Student: The target is an RNI-like protein from Gigasporaceae, possibly just one domain of it: MKYLNISYCKNITDKSIYEIAESCHSLEFLYIAGLKYINESIAHLSPNIRYLDLAFCHNITNGVISKIARLYSNLEYIDLSGCKNITDVSICDIAHYCQKLEHFDISSCDISDLAIEKIATSSNNLKFLNIQLCGGISENAVKKLNSNIKVKGID

The starting design is a 66-residue minibinder: QTIEERERETAEERAEYLVEMLKEGKIKTKRQKKQLLEKLIELLEQSGNEKKYNEVIAELKKELGL

Here is the predicted structure of the unmutated complex.
Amino acid sequence: MKYLNISYCKNITDKSIYEIAESCHSLEFLYIAGLKYINESIAHLSPNIRYLDLAFCHNITNGVISKIARLYSNLEYIDLSGCKNITDVSICDIAHYCQKLEHFDISSCDISDLAIEKIATSSNNLKFLNIQLCGGISENAVKKLNSNIKVKGID
Amino acid sequence: QTIEERERETAEERAEYLVEMLKEGKIKTKRQKKQLLEKLIELLEQSGNEKKYNEVIAELKKELGL
């Protein structure tokens, strides 16, 4: 199984994700948006993950994101929009370790210019960045981004 | 139950989060407030609760000159 989408399933917990991790060793595309009870288990998935949707997963922490950044070096797409318990730490770690990243959605996150500056220097394959509703980001920081990146949230 | 139906069921919770961000002062510029207004209306339509935040929406529209 390379593809799984269980986004917005009310009853999914870390236990459920651990069970998926034990049975799905080839997973590449995982969409688990809106799973408000998951955290630690997402660091135990297949290292082949390329697409990871974590939008509005309210329990996810900087510590777990730092782990997945180091483990999922093949990541091409990540959506962290509305993850209220992450900060610049998570964004900087993704930008630093996920060198294949092409699509980064950090909309509605509580982040600052520091994250944008790290993306500008470290995310060399990035094609799309969503920063909608990130009140801590200035126009000066956005100007540091490579002009080839499509940036959503500056218009 | 489809993914779209499940997503729609969480739309109210996502709308509540956006309103909380606004009340906490995390949304600062007129451009960002316009983006929030558009997303909030979309989420409330998806959840079937178009009237829940009418006062917030009215205040945003007034501030934005809409």

Where do they meet?

Tutor: The binder's first helix lies along the target's Tyr8, Lys36 and Phe56, while its second helix and the connecting loop reach the region around Leu133. All structures and binding effects here are computed, not measured. Each design is compared with the baseline, the best one so far.

Student: What do the binder replacements Ile3→Glu, Arg6→Met and Lys26→Glu do together?

Tutor: Ile3 rests on the target's Asn5, Arg6 hydrogen-bonds to its Ser7 backbone, and Lys26 forms a salt bridge with its Asp110. This design is predicted to bind more weakly. It has no reliable pose, so new contacts are unknown, but Glu26 could repel Asp110.

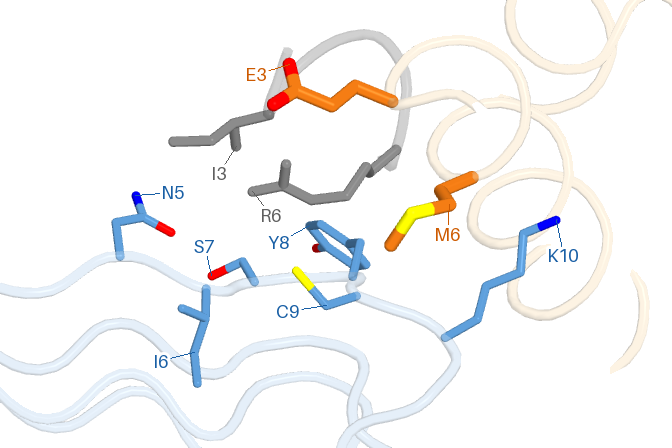
Arg6→Met and Ile3→Glu overlaid on the earlier pose near target Asn5, Ser7 and Tyr8, with old side chains gray, new ones orange and target residues blue. Each close-up shows one of several predicted models, with close polar atoms joined by dashes; the text follows the consensus of the predictions, so the two can differ.

Student: And Glu13→Gln, Arg14→Phe and Gln35→Lys?

Tutor: Glu13 pairs with the target's Lys36, Arg14 leans on its Phe56, and Gln35 touches its Leu133 and hydrogen-bonds to its Gly153 backbone. The set is expected to reduce affinity. The pose is uncertain, and no single replacement can be blamed.

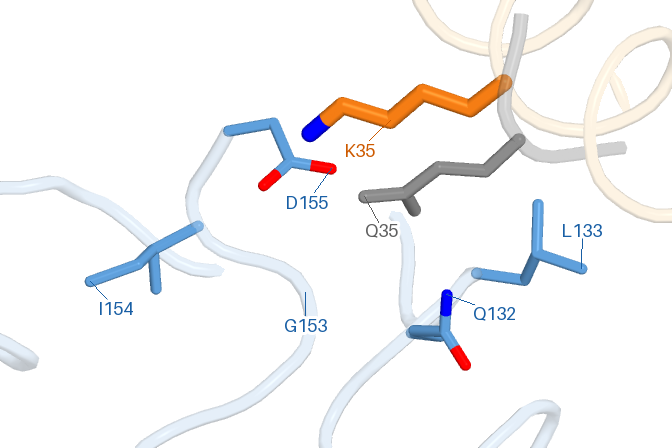
Gln35→Lys beside target Gln132, Leu133 and Gly153.

Student: What about Arg14→Lys alone, at that contact with the target's Phe56?

Tutor: Weaker binding is predicted, without a dependable pose. Lysine keeps the charge, so perhaps this arrangement relies on arginine's flat guanidinium group, which can stack against aromatic rings.

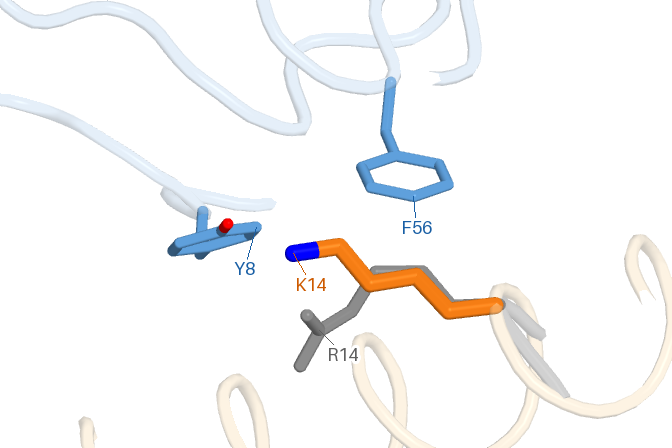
Arg14→Lys overlaid on the earlier pose near target Tyr8 and Phe56.

Student: Suppose Lys26→Glu comes with Gln35→Ile.

Tutor: These change the loop's salt bridge to target Asp110 and the second helix's hydrogen bond to target Gly153. The pair is expected to reduce affinity sharply. No clear pose emerges, though neither new side chain could preserve the old bond.

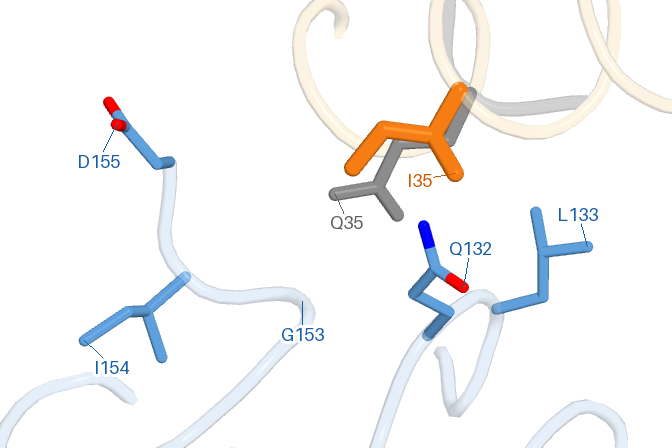
Gln35→Ile overlaid on the earlier pose near target Leu133 and Gly153.

Student: How about Arg14→Phe with Gln32→Lys?

Tutor: Arg14 meets the target's Phe56, while Gln32 hydrogen-bonds to its Cys134 backbone and lies against its Gly135. This design is predicted to bind far more weakly. Its placement is unresolved, but disturbing both helices at once may be costly.

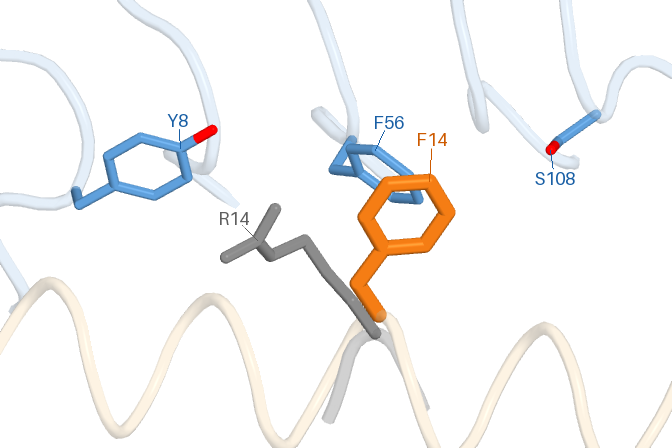
Arg14→Phe overlaid on the earlier pose near target Tyr8, Phe56 and Ser108.

Student: And Gln32→Lys by itself, at the same backbone contact?

Tutor: It is expected to reduce affinity too, though less severely, suggesting that Phe14 adds to the previous loss. There is no trustworthy pose to inspect.

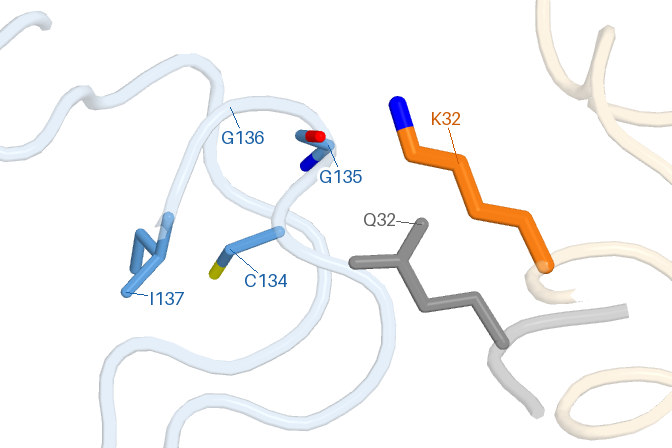
Gln32→Lys beside target Cys134 and Gly135.

Student: What happens with Glu9→Arg and Gln32→Val?

Tutor: Glu9 forms a salt bridge with the target's Lys10, and Gln32 bonds to its Cys134. The prediction is weaker binding. The geometry is unsettled, but arginine could repel Lys10, and valine's side chain cannot hydrogen-bond.

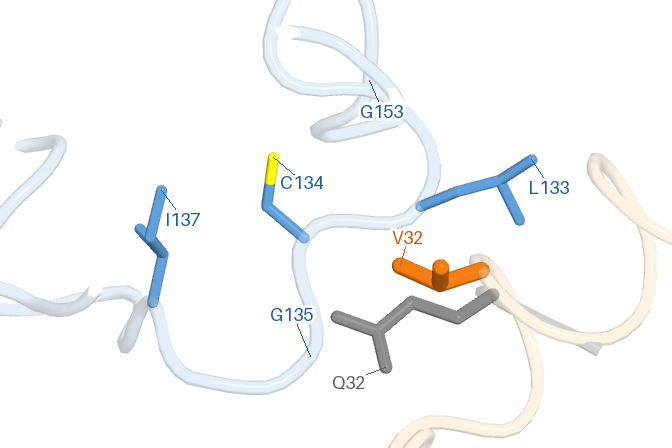
Gln32→Val overlaid on the earlier pose near target Cys134 and Gly135.

Student: What of Glu9→Gln and Gln35→Met?

Tutor: Their original partners include the target's Lys10 and Gly153, respectively. Together they are expected to reduce affinity. Losing a charge or an amide might explain it, although the pose is too doubtful to say.

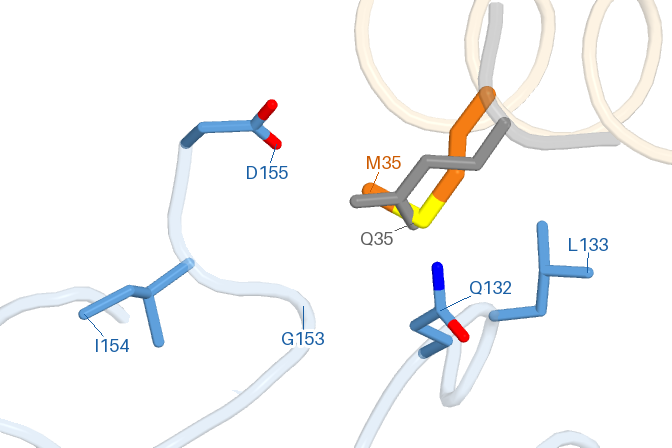
Gln35→Met beside target Leu133 and Gly153.

Student: Does Arg6→Met matter on its own?

Tutor: Besides bonding to the target's Ser7, Arg6 lies against its Tyr8 and Cys9. The design is predicted to bind more weakly, again with no firm pose. Methionine offers a long chain but no hydrogen-bond donor, which may be the problem.

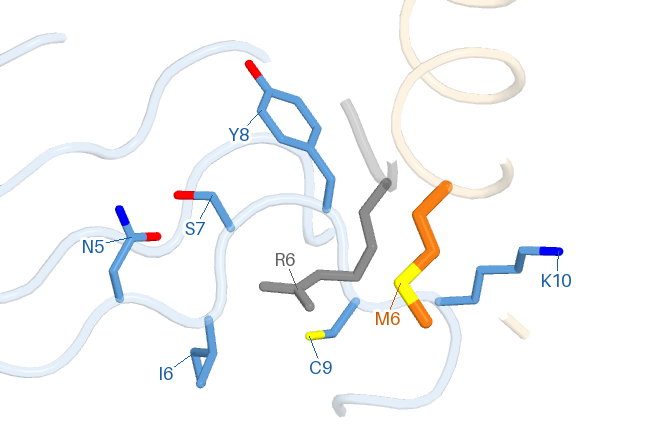
Arg6→Met overlaid on the earlier pose near target Ser7, Tyr8 and Cys9.

Student: And Gln32→Met, facing the target's Cys134 and Gly135?

Tutor: Expected affinity falls, and the pose is indeterminate. Every design with lysine, valine or methionine here loses ground, suggesting that glutamine's amide suits this stretch of backbone.

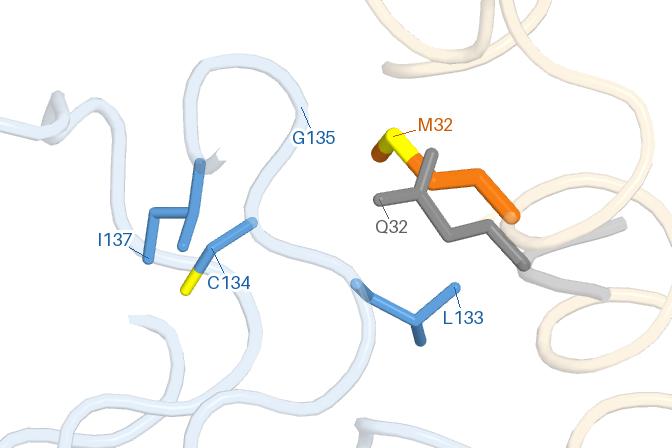
Gln32→Met beside target Cys134 and Gly135.

Student: What does Leu36→Phe do?

Tutor: The binder's Leu36 only grazes the target's Leu133. The replacement is expected to reduce affinity. With no credible pose, the contacts offer no explanation. The starting design is still the baseline.

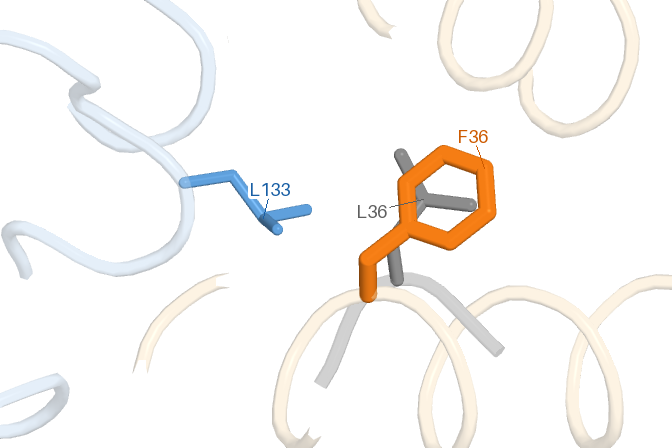
Leu36→Phe beside target Leu133.

Student: Take Glu13→Gln, Arg14→Lys and Tyr17→Asp together.

Tutor: Glu13 pairs with the target's Lys36, and Arg14 touches its Phe56. Tyr17 lies against its Phe56, Gly82 and Lys84 and hydrogen-bonds to its Ser108 backbone. This design is predicted to bind far more tightly and becomes the baseline.

The binder shifts. Gln13 now rests on the target's Tyr8. Lys14 lies along its Tyr8, Ala55 and Phe56 and forms salt bridges with its Asp53 and Asp79. Asp17 takes over the pairing with target Lys36, hydrogen-bonds to Tyr8 and touches Phe56. These complementary charges plausibly anchor the new pose. Since Lys14 alone is predicted to weaken binding, its value seems to depend on its neighbors, and no one replacement can take the credit.

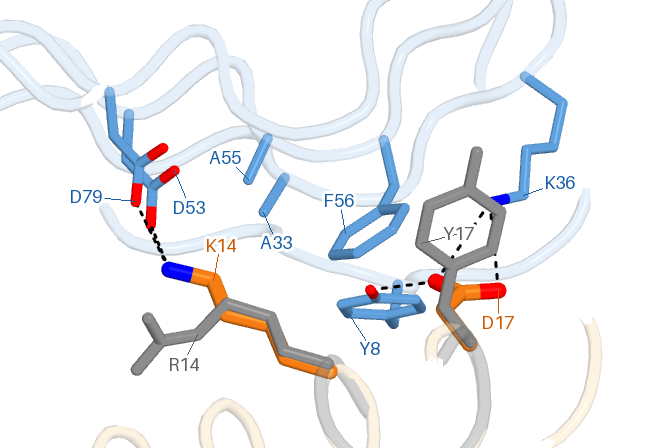
Tyr17→Asp and Arg14→Lys, with the old binder overlaid on the new pose, near target Tyr8, Lys36, Asp53, Phe56 and Asp79.

Student: From that baseline, what about Glu42→Asp?

Tutor: Glu42, on the second helix, forms a salt bridge with the target's Lys152. The replacement is expected to enhance affinity and is carried forward. Asp42 keeps the same bridge, so the contacts do not explain the gain, though a shorter side chain may lose less freedom on pairing.

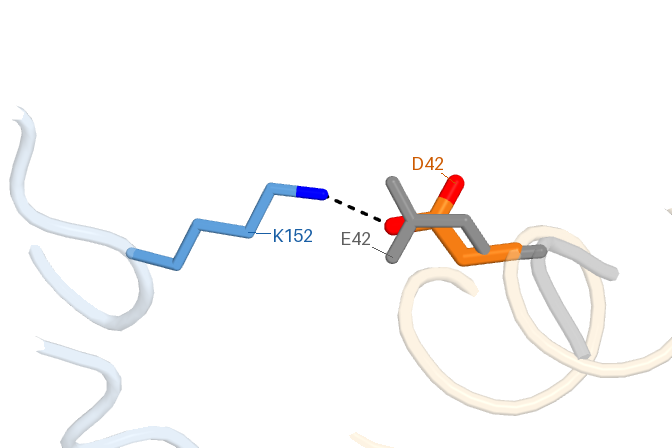
Glu42→Asp beside target Lys152.

Student: And Ala11→Ser with Leu36→Phe?

Tutor: Ala11 has no lasting target contact, while Leu36 now sits against the target's Leu133. Tighter binding is predicted, and both join the baseline. Ser11 makes no steady contact either, Phe36 stays against Leu133, and the binder's Arg6 gains contact with target Asn5. The shifted pose may accommodate a ring better than the starting one does, but Ser11 could also contribute.

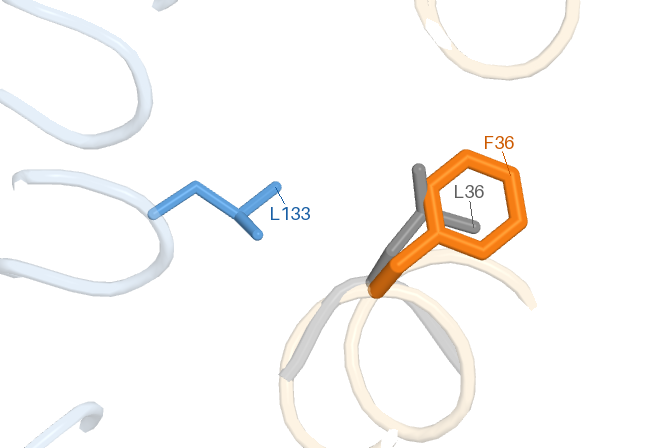
Leu36→Phe beside target Leu133.

Student: What follows from Glu7→Arg, Leu18→Phe and Arg31→Ser?

Tutor: Glu7 skims the target's Tyr3 and Asn5, Leu18 brushes its Phe56, Ser108 and Leu133, and Arg31 rests on its Asp155. Predicted affinity is about the same, so the baseline stays. Arg7 remains peripheral, Phe18 settles against Phe56 and Leu133, and Ser31 hydrogen-bonds to Asp155. Other contacts come and go, including the loss of Lys14's packing on target Phe56, so gains and losses may cancel.

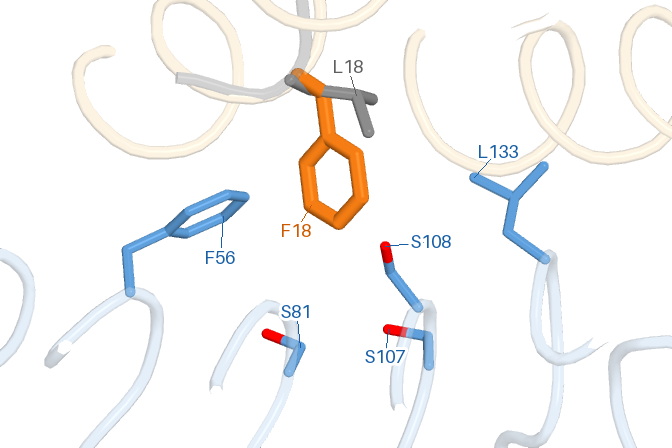
Leu18→Phe beside target Phe56, Ser108 and Leu133.

Student: How does Gln13→Met fare, against the target's Tyr8?

Tutor: It is expected to leave affinity essentially unchanged and is not kept. Met13 also lies against Tyr8 and adds a hydrogen bond through its own backbone. Apparently either side chain can cover that ring.

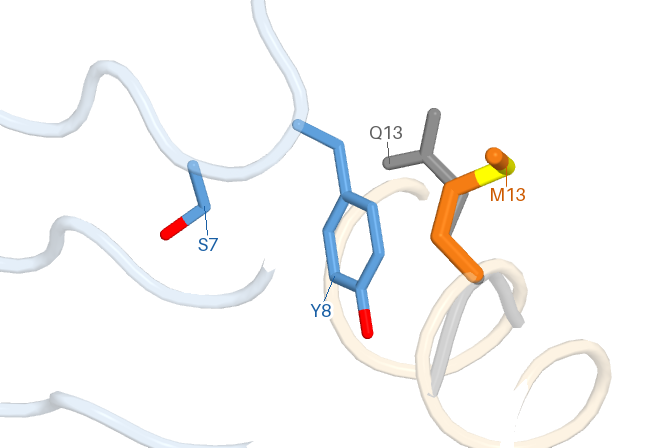
Gln13→Met beside target Ser7 and Tyr8.

Student: And Met21→Arg with Arg31→Glu?

Tutor: Met21 rests on the target's Ser108, and Arg31 on its Asp155. The pair is predicted to bind more weakly and is dropped. Arg21 makes only glancing contacts, and Glu31 has no steady partner. Each may face like charge, from target Lys84 and Asp155 respectively, but their effects cannot be separated.

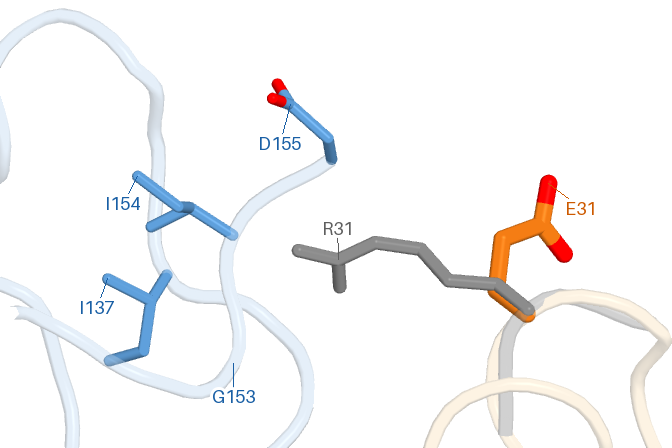
Arg31→Glu beside target Ile154 and Asp155.

Student: Which design is best overall?

Tutor: The one carrying Ala11→Ser, Glu13→Gln, Arg14→Lys, Tyr17→Asp, Leu36→Phe and Glu42→Asp. It has a confidently modelled interface and is predicted to bind far more tightly than the start: QTIEERERETSEQKAEDLVEMLKEGKIKTKRQKKQFLEKLIDLLEQSGNEKKYNEVIAELKKELGL

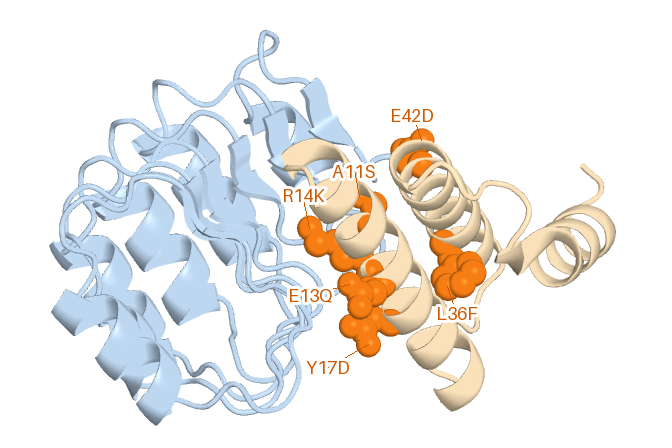
The final complex, with the target pale blue, the binder pale orange and side chains that differ from the start as orange spheres.

Student: So what does this target want from a binder?

Tutor: The predictions favor matched charges around aromatic packing. On the first helix, that means lysine at 14 reaching the target's Asp53 and Asp79, together with aspartate at 17 for its Lys36 and Tyr8. Position 13 can cover Tyr8 with glutamine or methionine, while Arg6 bonds to the target's Ser7 backbone.

On the second helix, they favor Gln35 bonding to the target's Leu133 and Gly153 backbone, a hydrophobic side chain at 36 against Leu133, and aspartate at 42 for its Lys152. The binder's Glu38 and Lys39 add bonds to target Gln132 and Asp105, respectively.

They disfavor combining Arg21 with Glu31 and, at least in the starting pose, replacing Arg6 or Gln32. Avoid assuming that a replacement behaves the same in every setting: Lys14 and Phe36 each reduce predicted affinity alone, yet both belong to the best design.